# Reading a Nanobody Interface Substitution by Substitution: A Spider Endonuclease/Exonuclease/Phosphatase Domain

The target is an endonuclease/exonuclease/phosphatase domain-containing protein from the spider Araneus ventricosus, and the sequence shown may be one domain of it. The binder is a nanobody, a single antibody domain that reaches its target largely through three loops, CDR1, CDR2 and CDR3.

Target sequence: MGTFLSWNCRGIRSKLQDIKEMINNLQPVCIGLQETFLTSNIPLKLRGYNSVRKDAATGINHSGGVCILTSNLYPSSPLTLHTSLQAVAVKVHARTLVTVCSVYIPPRAVIGHHVLDN

Starting binder sequence: QVQLQESGGGLVQAGGSLRLSCAASGNISSIIVMGWYRQAPGKEREFVAGILSSGVIIYADSVKGRFTISRDNAKNTVYLQMNSLKPEDTAVYYCAVGSTLRFLRASGVDYWGQGTQVTVSS

A model of the two together, with the target as the first chain:
Amino acid sequence: MGTFLSWNCRGIRSKLQDIKEMINNLQPVCIGLQETFLTSNIPLKLRGYNSVRKDAATGINHSGGVCILTSNLYPSSPLTLHTSLQAVAVKVHARTLVTVCSVYIPPRAVIGHHVLDN
Amino acid sequence: QVQLQESGGGLVQAGGSLRLSCAASGNISSIIVMGWYRQAPGKEREFVAGILSSGVIIYADSVKGRFTISRDNAKNTVYLQMNSLKPEDTAVYYCAVGSTLRFLRASGVDYWGQGTQVTVSS
């Protein structure tokens, strides 16, 4: 049985050990992450996992960034999204074909959006 | 001792929605994960969804994209919004809590609710 994780981590770099422990204990199919606070020059490497990310714009006070970590055990490919939202999506060939989306909407909007598809 | 109070089960047509609630009370200081298991007739209990005190959310692949777990920390209550229900979702749904990630196996659950029946008709 595969699992799918979602986490608004508020700074992925300070949470890397937590992510590694979740990987070791759970071996999830995907981890959707929001508010990664990464810039383009900062690599993200996690053994056994591929990343697809969209970083927040440089030089603004608002932080964001989204990422999907997908296990190398499953074939996957990124999807191109035509949106201004901070969002990424991947197609994953797990037990079935699954589309996973990670999206971040800034807090002044009352409603947040999360991973939406199977 | 922890007490779990579930509500929200019932009968619904396929494609419909239900929302389950589970309120936890008692000695809950050691609980780090709250969530849901289900048991269909003739099957073992299976993990559905969980939410950790850190905010990490975990779904089984069978419900991903259809079910949403959330928590009200002030009330120590967890919710399961179940959308696009299928006949195969028919089961008794159990609120479950744990003090470790062994919670993702039924043998690692520390406390169980009494269960609420969900029936999805075709």

Residues are numbered sequentially along each chain as shown, not by an antibody numbering scheme. All structures and binding effects described here are computed predictions; nothing has been measured.

## The site

The starting nanobody is modelled against the target's first strand, Thr3 to Trp7, the loop residues Met1 and Gly2 before it, and a nearby helix that presents Met22, Asn25 and Leu26.

CDR2 lies along the strand. The backbones of binder Ile57 and Tyr59 exchange hydrogen bonds with the backbones of target Ser6 and Phe4, and the backbone of binder Ser54 hydrogen-bonds to target Trp7. Between them, binder Val56 sits against Leu5, Trp7 and Met22, and binder Ile58 against Thr3 and Leu5. Just past CDR2, framework residue Asp61 bonds to Gly2 through both backbone and side chain and also touches Phe4, which Lys64 contacts too. Framework residue Phe47 rests on Met1. From CDR3, Leu104 covers Leu26.

Each round below tests one or two substitutions against the reference, the best design so far. The starting nanobody is the first reference.

## Round 1: V56K

Val56, in CDR2, fills a greasy pocket formed by target Leu5, Trp7 and Met22. The substitution gives it a long, positively charged side chain.

V56K is predicted to weaken binding to the target greatly, so valine stays. The model finds no reliable placement for Lys56, and its contacts cannot be read. A likely reason is that a charge is poorly accommodated among such nonpolar neighbors.

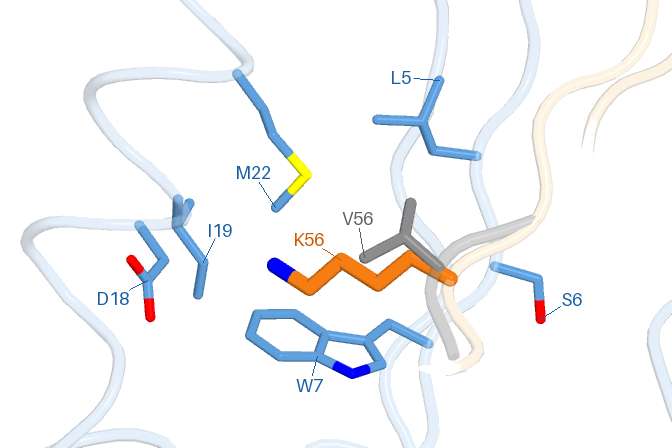
V56K laid onto the reference pose, with the old side chain in gray, the new one in orange, and target residues including Leu5, Trp7 and Met22 in blue. Here and below, any dashes link polar atoms that lie close in one sampled model; a bond that most other predictions lack is treated as absent in the text.

## Round 2: V56Y and L101Y

This round returns to Val56 and adds Leu101 in CDR3, which only grazes target Asn25. Both become tyrosine.

Once V56Y and L101Y are made, the interaction with the target is computed to be severely undermined, and the reference stands. Neither tyrosine settles into a dependable position. Tyrosine is much bulkier than valine, which may be too much for the space at 56, but the pair does not show which substitution does the harm.

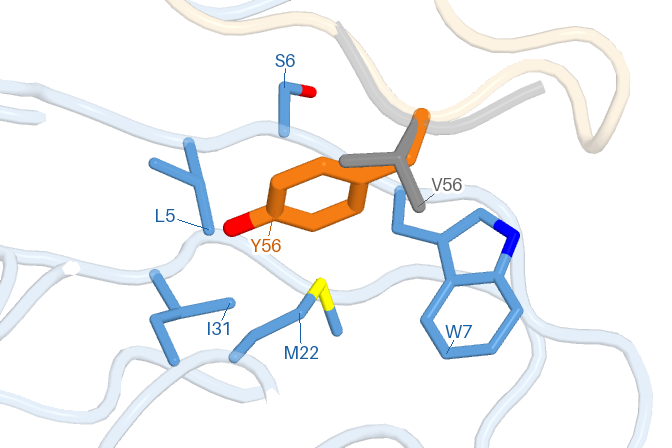
V56Y laid onto the reference pose, near target Leu5, Ser6, Trp7, Met22 and Ile31.

## Round 3: S54G

Ser54, in CDR2, hydrogen-bonds to target Trp7 through its backbone. Glycine removes its small side chain.

The sequence containing S54G is predicted to bind the target far more loosely, so serine is retained. Although glycine still has a backbone, the model no longer places residue 54 with confidence. Glycine is the most flexible residue, and the loop may hold its shape less well here.

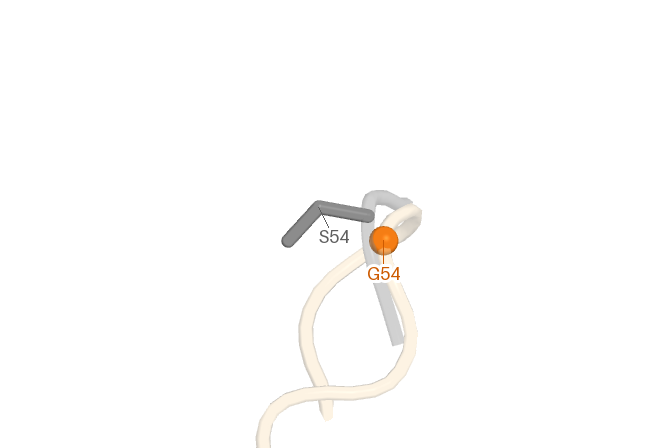
S54G in CDR2, where no target residue is close enough to be drawn.

## Round 4: G55W

Gly55, next along CDR2, makes only slight contact with target Ser6 and Trp7. The substitution puts the largest side chain where there was none.

For the binder in complex with the target, G55W is modelled as a strongly affinity-reducing change, and glycine stays. The position of Trp55 is too uncertain to interpret. Sheer size is the plausible problem.

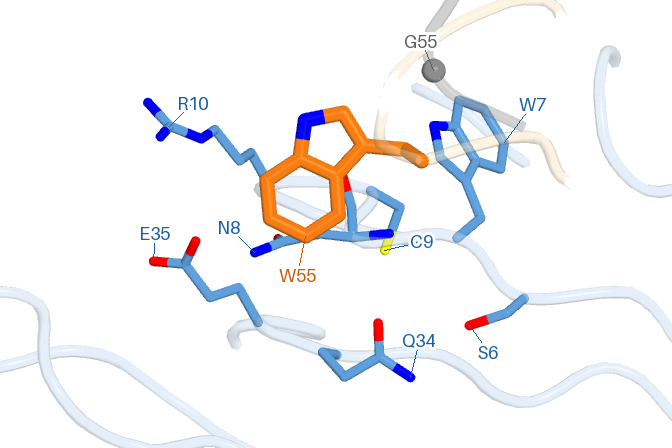
G55W laid onto the reference pose, near target Ser6, Trp7, Asn8, Cys9, Arg10, Gln34 and Glu35.

## Round 5: Y59F

Tyr59, in CDR2, shares a backbone hydrogen bond with target Phe4. Phenylalanine keeps the ring and drops the hydroxyl.

Y59F is expected to leave binding to the target essentially unchanged, and the reference keeps its tyrosine. The bond to Phe4 persists. Elsewhere, binder Leu101 now rests on Leu26, while Asp61 loses its backbone bond and its side-chain packing with Gly2. The likely reading is that the hydroxyl matters little, since the aromatic ring and the backbone bond both remain.

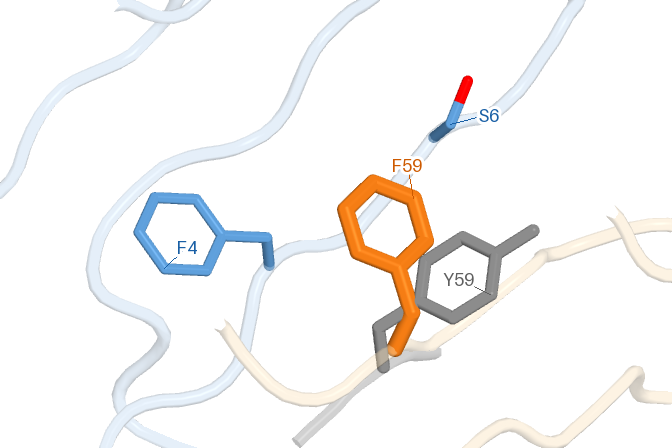
Y59F near target Phe4 and Ser6.

## Round 6: S54G and Y59H

S54G returns, now with Y59H. Ser54 contributes its backbone bond to Trp7, and Tyr59 its backbone bond to Phe4.

Evaluated together, S54G and Y59H give a binder predicted to bind far more weakly than the reference, which is kept. Neither new residue has a trustworthy pose. S54G alone was already predicted to be this harmful, so the round says little about histidine, a smaller and more polar ring than tyrosine.

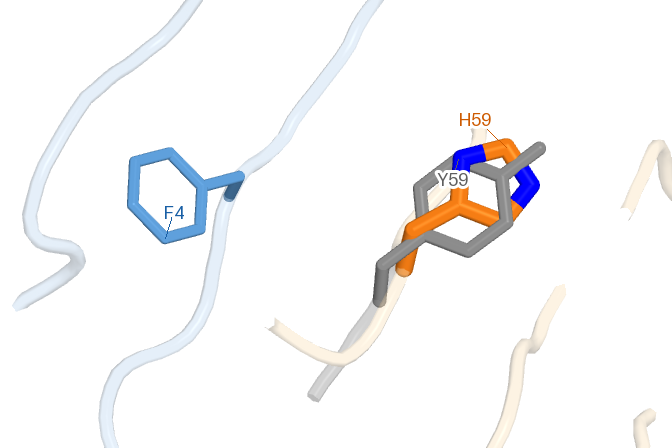
Y59H near target Phe4.

## Round 7: L101F and L104K

Both substitutions fall in CDR3. Leu101 brushes Asn25, and Leu104 packs against Leu26, both on the target's helix. The first becomes a larger aromatic, the second a charged lysine.

The L101F and L104K pair is predicted to weaken binding to the target by a wide margin, and both leucines remain. No contacts can be assigned with confidence. Placing a charge against greasy Leu26 is a reasonable suspect, but L101F is not separated from it.

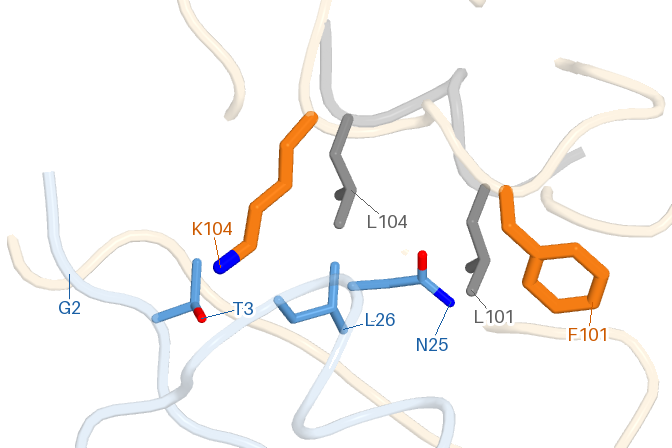
L101F and L104K laid onto the reference pose, near target Gly2, Thr3, Asn25 and Leu26.

## Round 8: I58G

Ile58, in CDR2, covers target Thr3 and Leu5. Glycine strips that side chain away.

With I58G in place, the interaction with the target is computed to be badly undermined, so isoleucine stays. The model cannot fix the position of Gly58. The probable cause is the loss of the nonpolar surface that met Thr3 and Leu5.

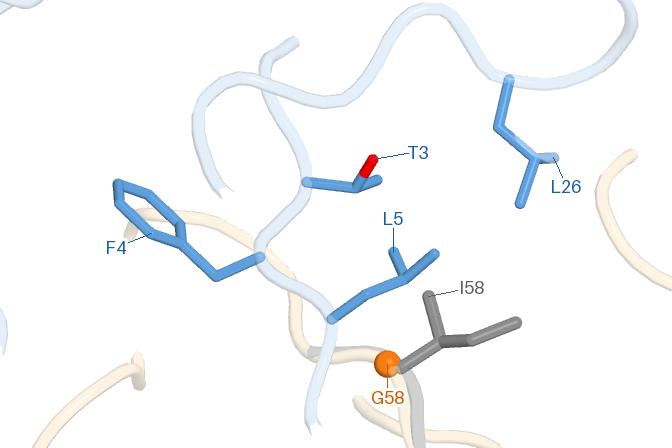
I58G laid onto the reference pose, near target Thr3, Phe4, Leu5 and Leu26.

## Round 9: S54F and L104H

Ser54 offers its backbone bond to Trp7, and Leu104 its packing on Leu26. Here the first becomes a large aromatic and the second a polar ring.

The sequence containing S54F and L104H is modelled as binding the target much more loosely, and the reference is unchanged. Neither residue is placed reliably. Phenylalanine is far bulkier than serine, and histidine is more polar than the leucine it replaces; either could be responsible.

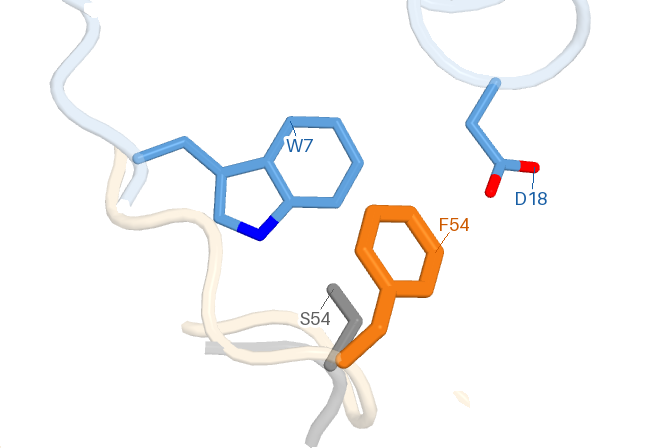
S54F near target Trp7 and Asp18.

## Round 10: I57L

Ile57, in CDR2, exchanges backbone hydrogen bonds with target Ser6. Leucine has the same atoms in a different branching pattern.

For the binder in complex with the target, I57L is predicted to be a strongly affinity-enhancing change, and it is carried forward into a new reference. The backbone bond to Ser6 is kept, and the leucine side chain now also packs against Ser6. Size and greasiness are nearly identical, so side-chain shape is the likely difference.

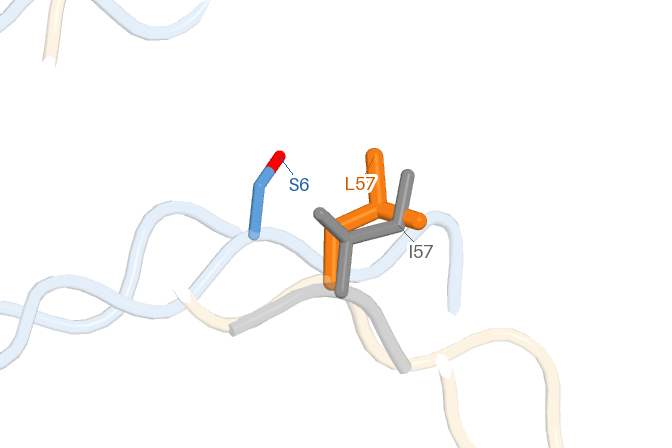
I57L near target Ser6.

## Round 11: L57I and L101Y

L57I restores the starting residue at 57, where leucine bonds to and packs on Ser6. L101Y changes a CDR3 leucine that, in this reference, rests on Asn25 and Leu26.

L57I with L101Y is expected to weaken binding to the target greatly, so both leucines stay. Ile57 keeps the backbone bond but loses the packing on Ser6, in line with round 10. Tyr101 touches Met22 as well as Asn25 and Leu26, so the contacts alone do not explain so large a drop, nor show whether tyrosine contributes to it.

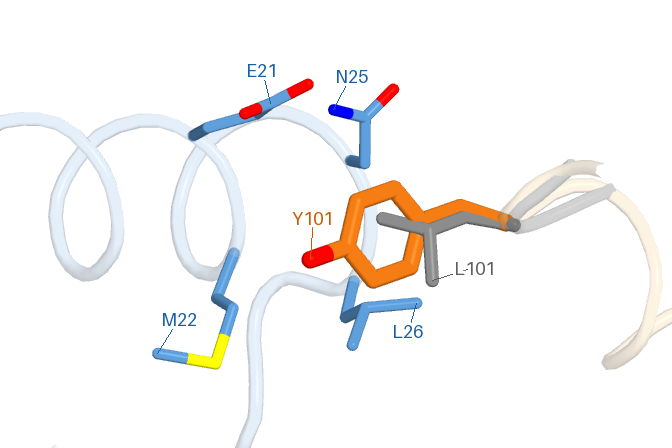
L101Y near target Glu21, Met22, Asn25 and Leu26.

## Round 12: I58V

Ile58 still covers target Thr3 and Leu5. Valine is the same kind of side chain, slightly smaller.

Evaluated on its own, I58V gives a binder predicted to bind about as strongly as the reference, which keeps isoleucine. Val58 meets the same two residues. Evidently a modest trim is tolerated where the complete removal in round 8 was not.

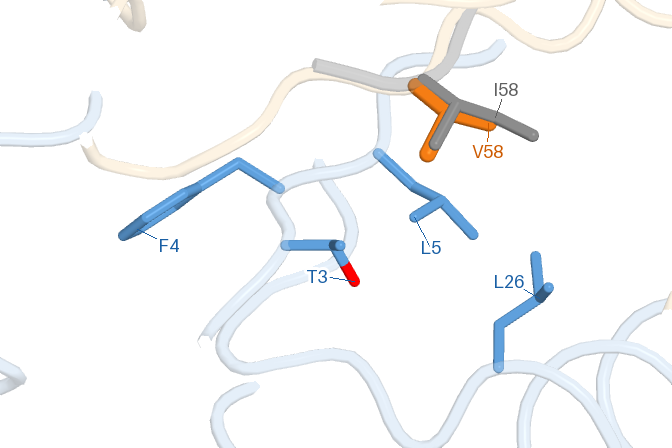
I58V near target Thr3, Phe4, Leu5 and Leu26.

## Round 13: S54N and Y59W

Ser54 holds its backbone bond to Trp7, and Tyr59 its backbone bond to Phe4. Asparagine is a larger polar residue than serine, and tryptophan a larger aromatic than tyrosine.

S54N and Y59W together are predicted to strengthen binding to the target, and both are carried forward. Both backbone bonds survive. Asn54 now also packs on Trp7, and Trp59 on Ser6. Binder Lys64 gains contact with Val98, while Ile58 lets go of Thr3. The added side-chain surface probably helps, though the credit cannot be divided between the two.

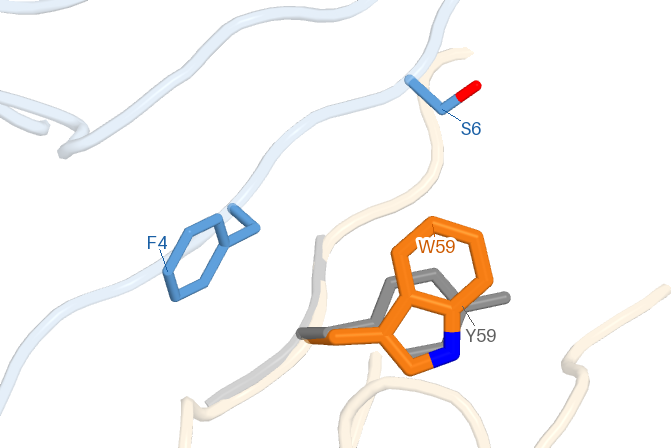
Y59W near target Phe4 and Ser6.

## Round 14: N54D and L57M

Asn54 bonds to Trp7 through its backbone and packs on it; Leu57 keeps its backbone bond with Ser6. Aspartate is close to asparagine in size but negatively charged, and methionine is a longer, more flexible nonpolar residue.

Once N54D and L57M are made, the interaction with the target is computed to be heavily undermined, and the reference stands. Neither residue has a dependable pose. The new charge beside Trp7 may be costly, but methionine could share the blame.

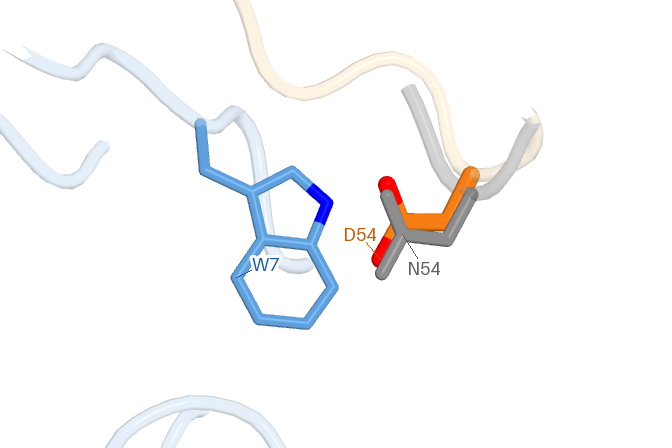
N54D laid onto the reference pose, near target Trp7.

## Round 15: G55L and W59F

Gly55 lies close to Ser6 and Trp7 with little real contact, while Trp59 bonds to Phe4 and packs on Ser6. Leucine adds a side chain at 55, and phenylalanine reduces the aromatic at 59.

The sequence containing G55L and W59F is predicted to bind the target far more loosely, so neither is kept. The model leaves both positions unresolved. As with G55W, added bulk at 55 is a plausible cause, though W59F is present too.

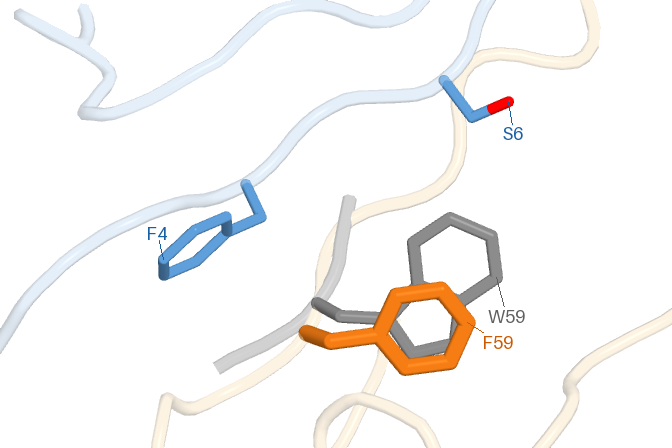
W59F near target Phe4 and Ser6.

## Round 16: I28L and I32K

Both residues lie in CDR1, and neither has a lasting contact with the target. One substitution is conservative; the other introduces a positive charge.

For the binder in complex with the target, I28L with I32K is modelled as an affinity-neutral change, and the reference keeps both isoleucines. The new residues do not engage the target either, which probably explains the indifference.

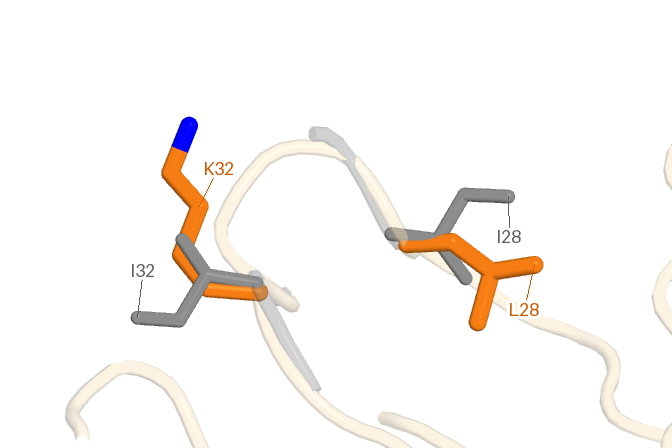
I28L and I32K in CDR1, where no target residue is close enough to be drawn.

## Round 17: L57E and W59F

Leu57 shares backbone bonds with Ser6, and Trp59 combines its bond to Phe4 with packing on Ser6. Glutamate brings a negative charge to 57, and phenylalanine a smaller ring to 59.

L57E and W59F together are predicted to weaken binding to the target, and the reference is retained. Both backbone bonds persist, but the packing of residue 59 on Ser6 is gone. Binder Ile58 regains Thr3 as Leu104 loses it. Exchanging a greasy side chain for a charged one probably hurts, with the smaller ring a possible contributor.

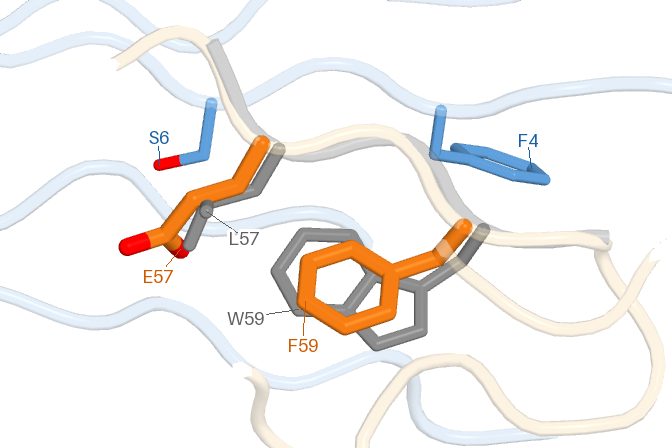
L57E and W59F near target Phe4 and Ser6.

## Round 18: I58V and G108Y

Ile58 now packs on Leu5 alone. Gly108, in CDR3, has no stable contact with the target. The first is trimmed to valine, and the second gains a large aromatic side chain.

Evaluated as a pair, I58V and G108Y give a binder predicted to bind more strongly than the reference, and both are carried forward. Val58 still packs on Leu5, and Tyr108 does not touch the target. Instead, binder Leu101 reaches Glu21 and Phe103 reaches Leu26. Tyr108 may act indirectly through CDR3, but I58V was neutral in an earlier reference, and the contacts do not settle which change matters.

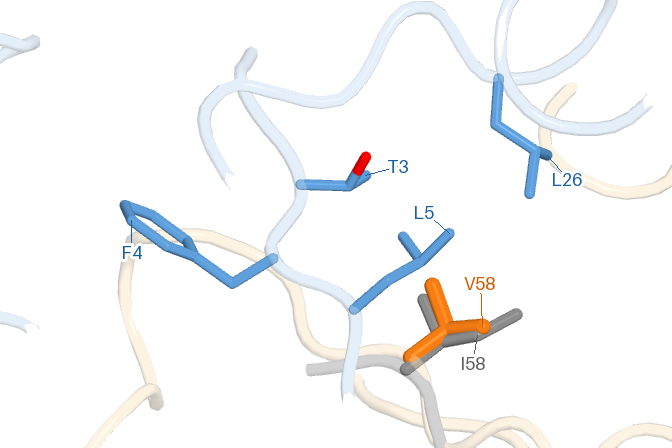
I58V near target Thr3, Phe4, Leu5 and Leu26.

## The best design

The overall best design is the product of round 18. It carries S54N, I57L, I58V, Y59W and G108Y, and is predicted to bind far more strongly than the starting nanobody.

Final binder sequence: QVQLQESGGGLVQAGGSLRLSCAASGNISSIIVMGWYRQAPGKEREFVAGILSNGVLVWADSVKGRFTISRDNAKNTVYLQMNSLKPEDTAVYYCAVGSTLRFLRASYVDYWGQGTQVTVSS

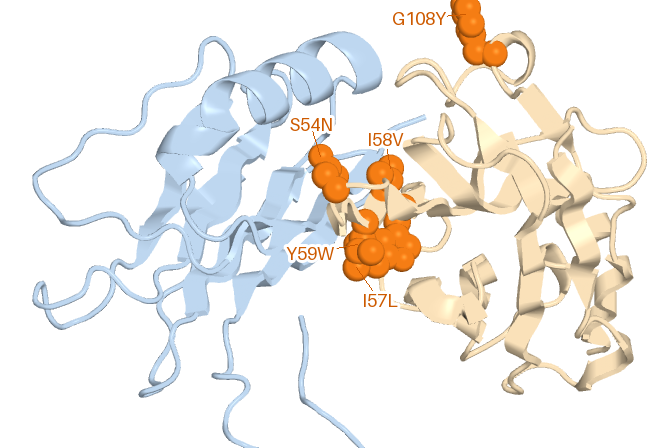
The whole final complex, with the target in pale blue, the binder in pale orange, and the side chains that differ from the start shown as orange spheres.

## What this target wants from a binder

The predictions favor a CDR2 that keeps its backbone bonded to the target's first strand while its side chains suit each neighbor in turn. Those bonds are not sufficient: they persist in round 17, where predicted binding still falls.

Position 56 favors a compact, nonpolar residue against Leu5, Trp7 and Met22. Lysine fares badly there alone, and tyrosine fares badly in company. Position 57 gives the clearest gain, with leucine preferred to isoleucine beside Ser6; methionine and glutamate appear only in losing pairs. Position 58 wants a branched nonpolar side chain, either isoleucine or valine, and not glycine.

At 59 an aromatic is favored. Phenylalanine does as well as tyrosine when tested alone, and tryptophan appears in an improving pair. At 54, asparagine belongs to that same pair, while glycine is harmful by itself; phenylalanine and aspartate are doubtful, each having been tested alongside another change. Position 55 is best left as glycine, since both larger residues tried there accompany large predicted losses.

In CDR3, Leu101, Phe103 and Leu104 meet the helix in the best design. Polar or charged replacements at 104 look unwise, and aromatic ones at 101 have not helped, but none was tested alone. Asp61 and Lys64 also contribute contacts at Gly2 and Phe4, yet neither was varied, so their importance remains open. The CDR1 positions tried, 28 and 32, seem to offer little leverage.